Designing a minibinder against a gammaproteobacterial kinase/pyrophosphorylase

Target sequence: MKRTAFFISDGTGLTAETLGHSLLAQLENITFTKLTCPYIETAEKARAMVQQINTAAEKDGGRPIIFDTLVNQEIRDILAESNGFM

Starting binder: SREAMLDRFARDNARALRRNIEALYEFARETSPELARQFRPFYIRVMEAPGPEPLRRALRAVFEAARRRGAWRR

The predicted pose of the binder on its target:
Amino acid sequence: MKRTAFFISDGTGLTAETLGHSLLAQLENITFTKLTCPYIETAEKARAMVQQINTAAEKDGGRPIIFDTLVNQEIRDILAESNGFM
Amino acid sequence: SREAMLDRFARDNARALRRNIEALYEFARETSPELARQFRPFYIRVMEAPGPEPLRRALRAVFEAARRRGAWRR
Repeated sequence: MKRTAFFISDGTGLTAETLGHSLLAQLENITFTKLTCPYIETAEKARAMVQQINTAAEKDGGRPIIFDTLVNQEIRDILAESNGFM
Repeated sequence: SREAMLDRFARDNARALRRNIEALYEFARETSPELARQFRPFYIRVMEAPGPEPLRRALRAVFEAARRRGAWRR
């Protein structure tokens, strides 16, 4: 089974990526495509992420997991409209 | 100060960690019963912890590794 994990940050994403890898390691019999998405700090970038998330959902045949460290609620609200789990 | 910035970073990442653990459990439940079964003991342990200490310890270890990696990358 293959799914996609997005690590979304308004900064570099390195710490969120490290934490996300540790959490995903708890699951067996699943393979993740892991994408680190840094500097997502504008509504325009967030909407582009939604498109990528929805494309991954279609490609995998299943909803992606989203790990975020965002503090801006507007950005989080935009991402929450995607077909991913937040 | 640097110490104050590190404390805020740890607090901010601890909140994100809890949120992300909850999101991952939802993901597991909707993806397959087997994934939910695999993740549930970890999820319960985290949610039933008497405070945030288990989360802080895990975050501290990751935070220290990130500091070392960041310093070497500069």

Every structure and every verdict on binding here comes from computed predictions, not from measurements.

Trial 1. Is the binder variant F39V/A66T worth synthesizing for tighter binding?

Prediction: Probably not; binding looks about unchanged. Binder F39 rests against target Q26 and L27, whereas the smaller valine only grazes L27. The new binder T66 adds a hydrogen bond to target Q26, so a loss and a gain may cancel. The starting design remains the running best.

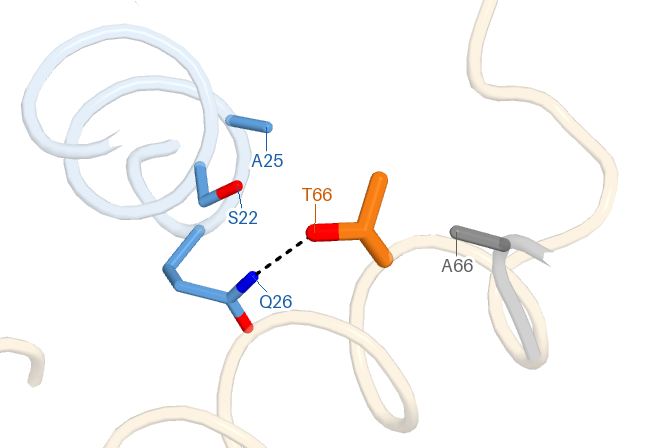
A66T near target S22, A25 and Q26, with the old side chain in gray overlaid on the new pose, the new one in orange and target residues in blue. Throughout, dashed lines are the polar contacts of just the one model drawn; the text counts only contacts that most of the models share.

Trial 2. Would F9L/I21M be a gain or a loss for binding?

Prediction: Neither one. Binder position 9 still meets target T15, and position 21 still meets target L23. Both swaps exchange one nonpolar side chain for another, which may be why they are tolerated. Neither is kept.

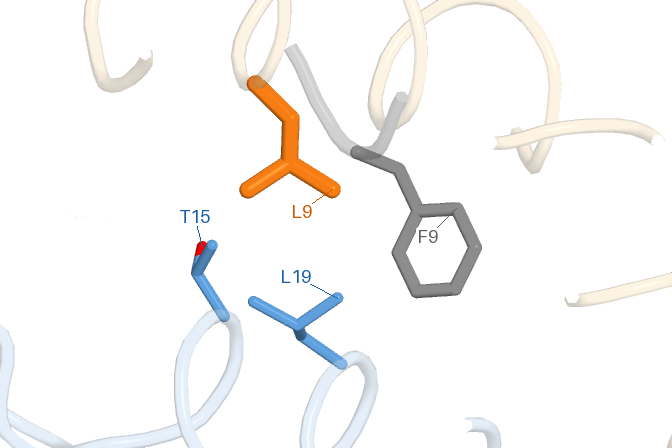
F9L beside target T15 and L19, with the old binder overlaid on the new pose.

Trial 3. Is A23V/Q38P/M47Q bad news for binding?

Prediction: Yes, binding suffers. Binder V23 reaches target F85 as well as M86, and position 47 stays off the interface. Binder P38 loses the glutamine's contact and hydrogen bond with target E28. Proline also lacks the backbone NH that a helix uses and may distort the third helix, though no swap is tested alone. All are dropped.

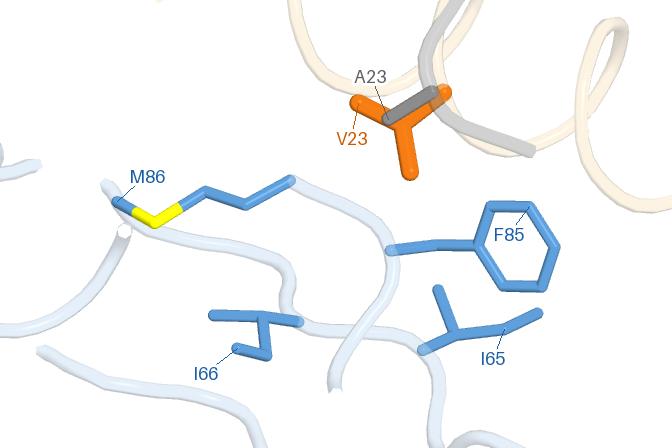
A23V among target I65, I66, F85 and M86.

Trial 4. Does A16V/V62L/R74Q weaken the interaction?

Prediction: No, it tightens greatly. Binder V62 has no lasting contact, but the longer leucine reaches target S22, L23 and Q26, plausibly filling a gap along that helix. Binder position 16 still only brushes target D68 and T69, and position 74 stays clear. Elsewhere, binder M5 meets target L14, while binder R2 and R19 gain hydrogen bonds to target T18 and the L70 backbone, respectively. The swaps' separate contributions are unknown, and all three enter the new running best.

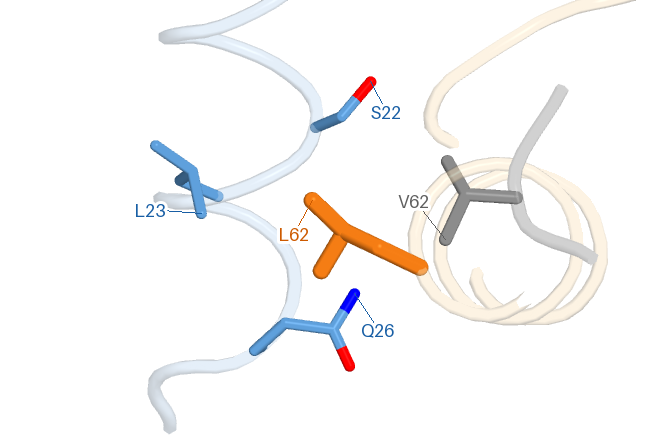
V62L with target S22, L23 and Q26, the old binder overlaid on the new pose.

Trial 5. Is F39M/F63R better, worse or a tie?

Prediction: Worse. Binder M39 keeps target L27 but loses L23. Binder F63 lies against target T18, while the arginine only skims S22. Replacing two rings with flexible chains, one of them charged, may loosen the fit along the target helix. The running best stands.

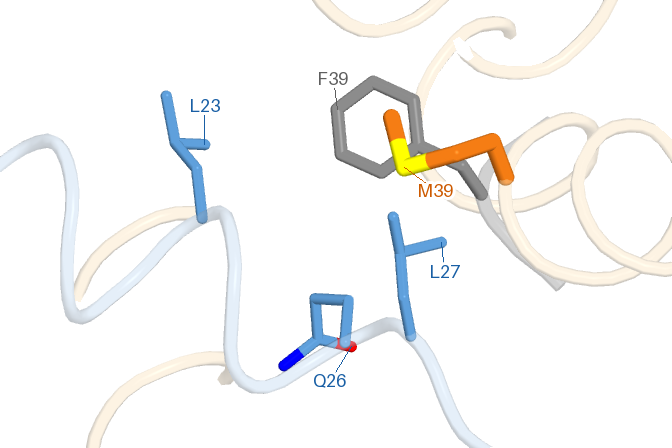
F39M beside target L23, Q26 and L27.

Trial 6. Is L24I/F63Y worth making if the goal is tighter binding?

Prediction: No, it probably binds worse. Binder I24 holds target L23 and I65 but loses F67, perhaps because isoleucine branches closer to the backbone than leucine. Binder Y63 gives up target T18 for a faint touch on S22. Either change could be responsible, and neither is kept.

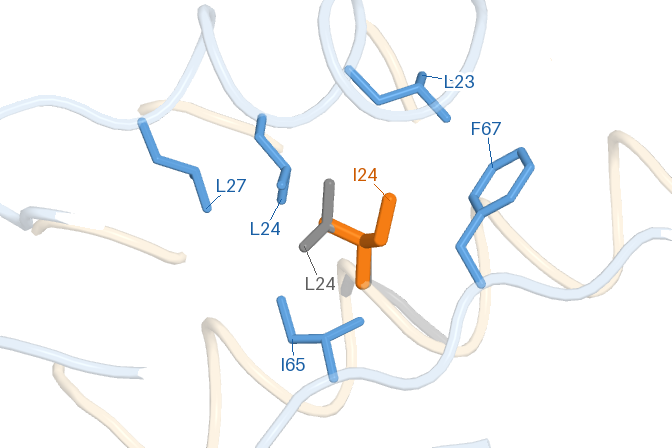
L24I among target L23, L24, L27, I65 and F67.

Trial 7. Would M5N/L6H be a gain or a loss for binding?

Prediction: A loss. In the running best, binder M5 covers target L14, T15 and T18, and binder L6 covers T18 and L19. Neither replacement keeps a stable contact. More polar side chains probably suit this patch of leucines and threonines less well, and the pair is discarded.

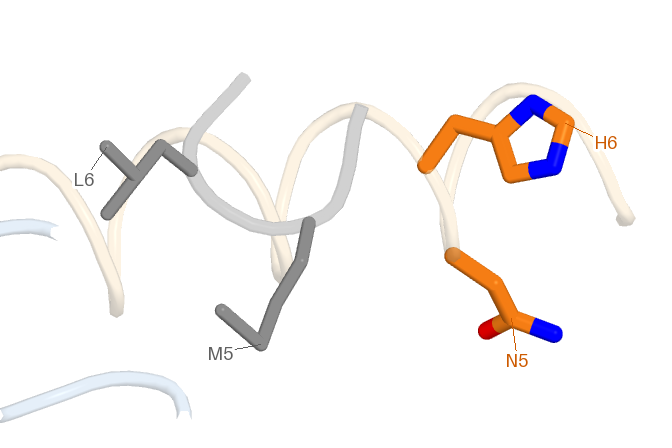
M5N/L6H, with the old binder overlaid on the new pose and no target residue near enough to draw.

Trial 8. Does M5K/R19D spell trouble for binding?

Prediction: Yes, binding suffers. Binder K5 leaves the methionine's patch. Binder R19 forms a salt bridge with target D68 and a hydrogen bond to the L70 backbone, despite lying near the positive target R76. Aspartate trades these for a salt bridge with R76, which apparently does not make up for the combined losses. The running best is unchanged.

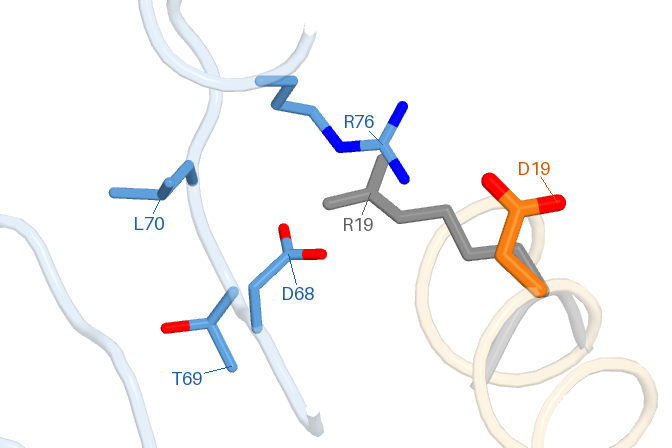
R19D with target D68, T69, L70 and R76.

Trial 9. Does L6A/R69K weaken the interaction?

Prediction: No, it is essentially unaffected. Binder A6 loses target T18 and L19, and binder K69 exchanges a salt bridge with target E28 for a hydrogen bond to the A25 backbone. Binder M5 also loses target L14 and T15. Either these first-helix contacts are partly dispensable, or new ones, such as binder F63 against target S22, compensate. The swaps are not carried forward.

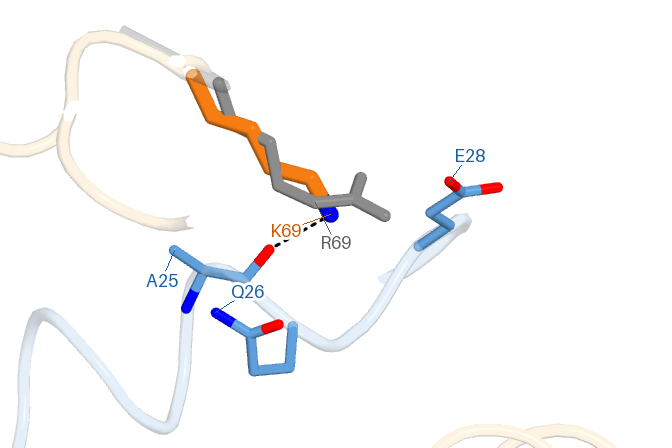
R69K near target A25, Q26 and E28.

Trial 10. Which label fits L6R/R19I: better, worse or tie?

Prediction: Worse. Binder R6 lets go of target T18 and L19. Binder I19 cannot make the arginine's polar links to target D68 and L70, and only grazes R76. Since trial 9 tolerates losing the same position 6 contacts, position 19 is the likelier cause. Both swaps are dropped.

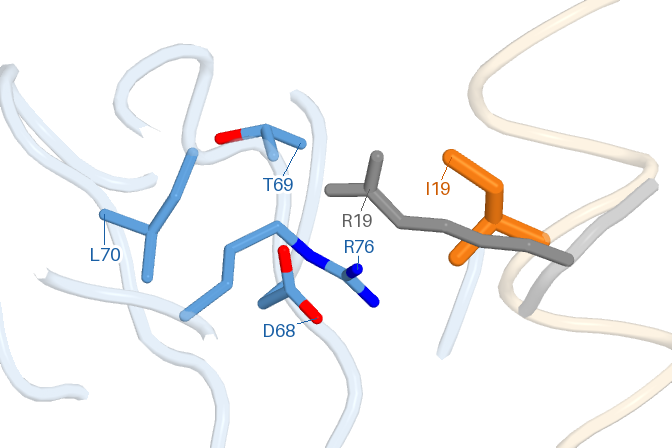
R19I with target D68, T69, L70 and R76.

Trial 11. Is L24I/L62Q worth synthesizing for a tighter hold?

Prediction: No, it probably binds worse. This time binder I24 keeps target L23 and F67 but loses I65. Binder Q62 retains target Q26 while losing S22 and L23, consistent with a polar amide being a poor neighbor for a leucine. The running best stays.

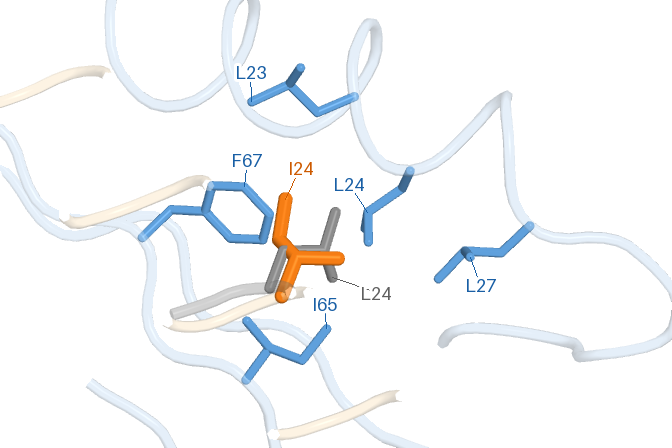
L24I surrounded by target L23, L24, L27, I65 and F67.

Trial 12. Would L6T/F27G/Q38H be a gain or a loss?

Prediction: A large loss. The variant cannot be placed reliably on the target, so its contacts are unknown. In the running best, binder F27 nestles among target R3, I30, F32, P64, I65 and F85. Glycine removes that ring and tends to destabilize helices, a plausible cause, although binder L6 and Q38 are interface residues too. Nothing is kept.

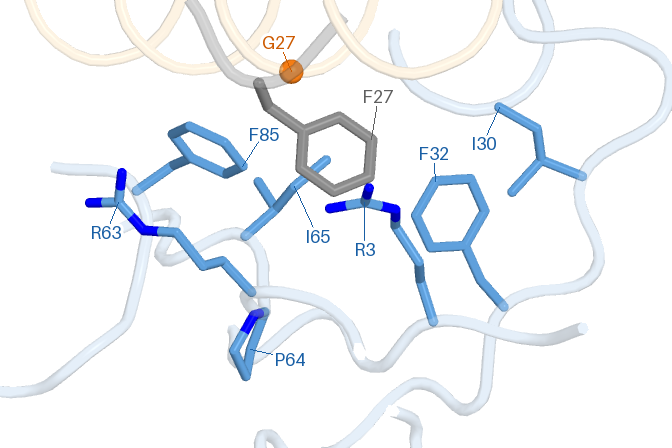
F27G with target R3, I30, F32, R63, P64, I65 and F85.

Trial 13. Is R2E/L35H/R69K bad news for binding?

Prediction: Yes, binding drops. Binder E2 loses the arginine's hydrogen bond to target T18. Binder H35 and K69 keep their predecessors' contacts and add hydrogen bonds to the target backbone at E28 and A25, respectively. Nearby packing shifts both ways, so the contacts do not clearly explain the result. The running best holds.

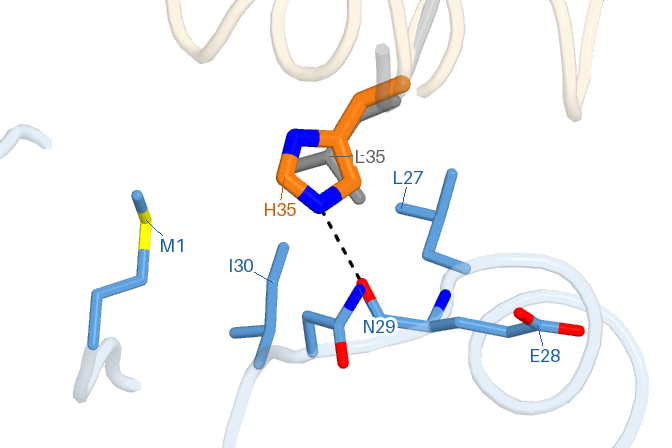
L35H near target M1, L27, E28, N29 and I30.

Trial 14. Does F27P/L35H/F42Y weaken the interaction?

Prediction: Yes, it weakens it severely, and no trustworthy bound arrangement emerges. Proline removes the binder's F27 ring and may kink the second helix. That reading fits trial 12, but altering binder L35, beside target L27 and I30, or binder F42, beside target L23, may also contribute. The swaps are discarded.

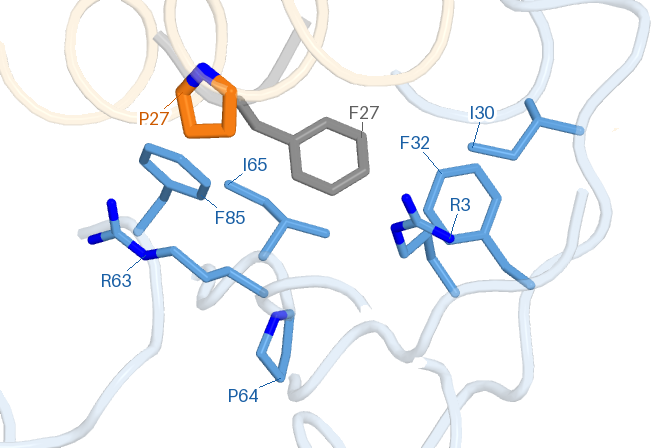
F27P overlaid on the earlier design's pose, with target R3, I30, F32, R63, P64, I65 and F85.

Trial 15. Does L24F/L35D come out better, worse or tied?

Prediction: Better. Binder F24 keeps target L23 and F67 and trades I65 for target L24 and L27, suggesting that a larger ring suits this hydrophobic groove. Binder D35 stays against target L27, loses I30 and hydrogen-bonds to the E28 backbone, as binder Q38 stops doing so. Binder E30 also gains a salt bridge with target R63. Neither swap can be credited alone, and both join the running best.

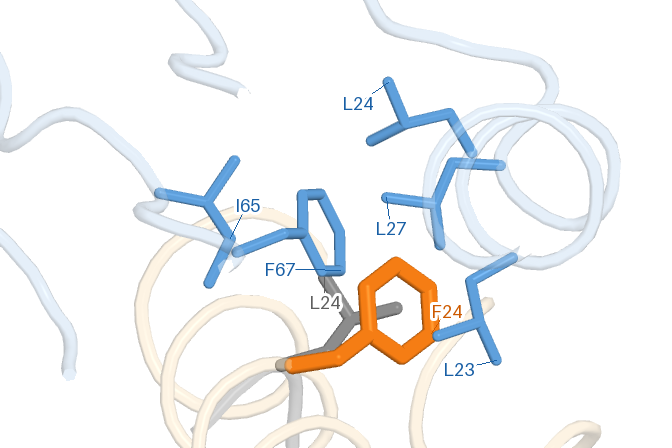
L24F among target L23, L24, L27, I65 and F67.

Trial 16. Is R15D/E26Y worth making for tighter binding?

Prediction: Yes, likely worth it. Binder Y26 lies against target F85 as the glutamate does, and an aromatic ring may be the better partner there. Binder position 15 has no stable contact before or after, though aspartate might ease longer-range repulsion from target R76. Binder R19 gains a hydrogen bond to the target D68 backbone. The pair is carried into the new running best.

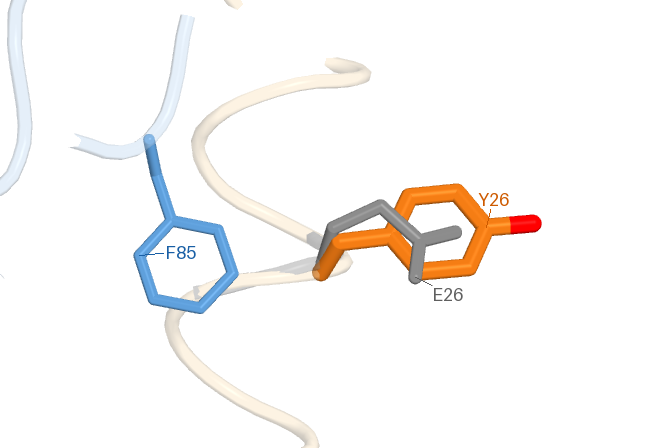
E26Y beside target F85.

Trial 17. Would R2L/A23V be a gain or a loss for binding?

Prediction: A large loss. Binder L2 loses target L14, and binder M5 and L6 shed contacts with target L14, T15 and T18. Binder V23 adds target F85 to M86, as in trial 3, but its bulk may nudge the binder out of position. The contacts do not settle why the drop is so large, and neither swap is kept.

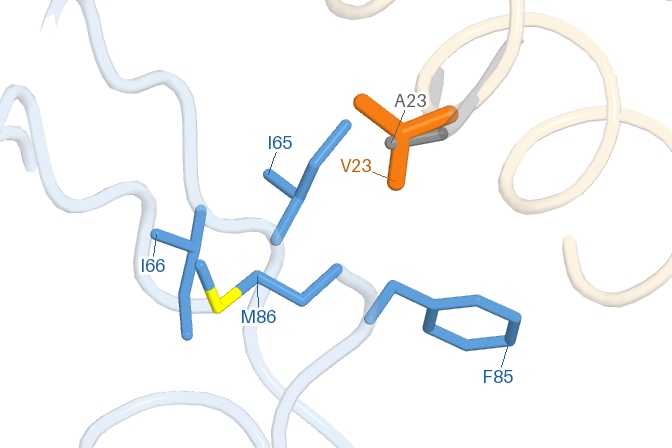
A23V with target I65, I66, F85 and M86.

The overall best comes from trial 16. It carries R15D/A16V/L24F/E26Y/L35D/V62L/R74Q and is predicted to bind far better than the starting design.

Final binder: SREAMLDRFARDNADVLRRNIEAFYYFARETSPEDARQFRPFYIRVMEAPGPEPLRRALRALFEAARRRGAWRQ

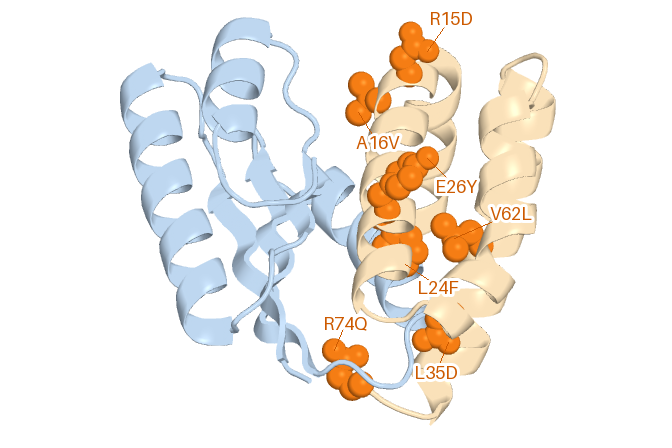
The final complex, with the target in pale blue, the binder in pale orange and side chains that differ from the start as orange spheres.

What does this target want from a binder?

The predictions favor a broad nonpolar face centered on the binder's second helix: F27 in the pocket around target F32, I65 and F85, F24 against the target's leucines and F67, and Y26 beside target F85. Binder R19 and N20 supply polar links around target D68. Along the target helix from L14 to Q26, the favored binder residues are hydrophobic, notably M5, L62 and F63. Binder position 35 accepts an aspartate that bonds to the target backbone, and positions 6, 9, 21 and 39 tolerate some nonpolar alternatives.

The predictions disfavor designs with glycine or proline at binder position 27, proline at 38, isoleucine at 24, valine at 23, more polar side chains at 5, 62 or 63, or aspartate or isoleucine in place of R19. Every trial combines swaps, so each preference at a single position remains an inference.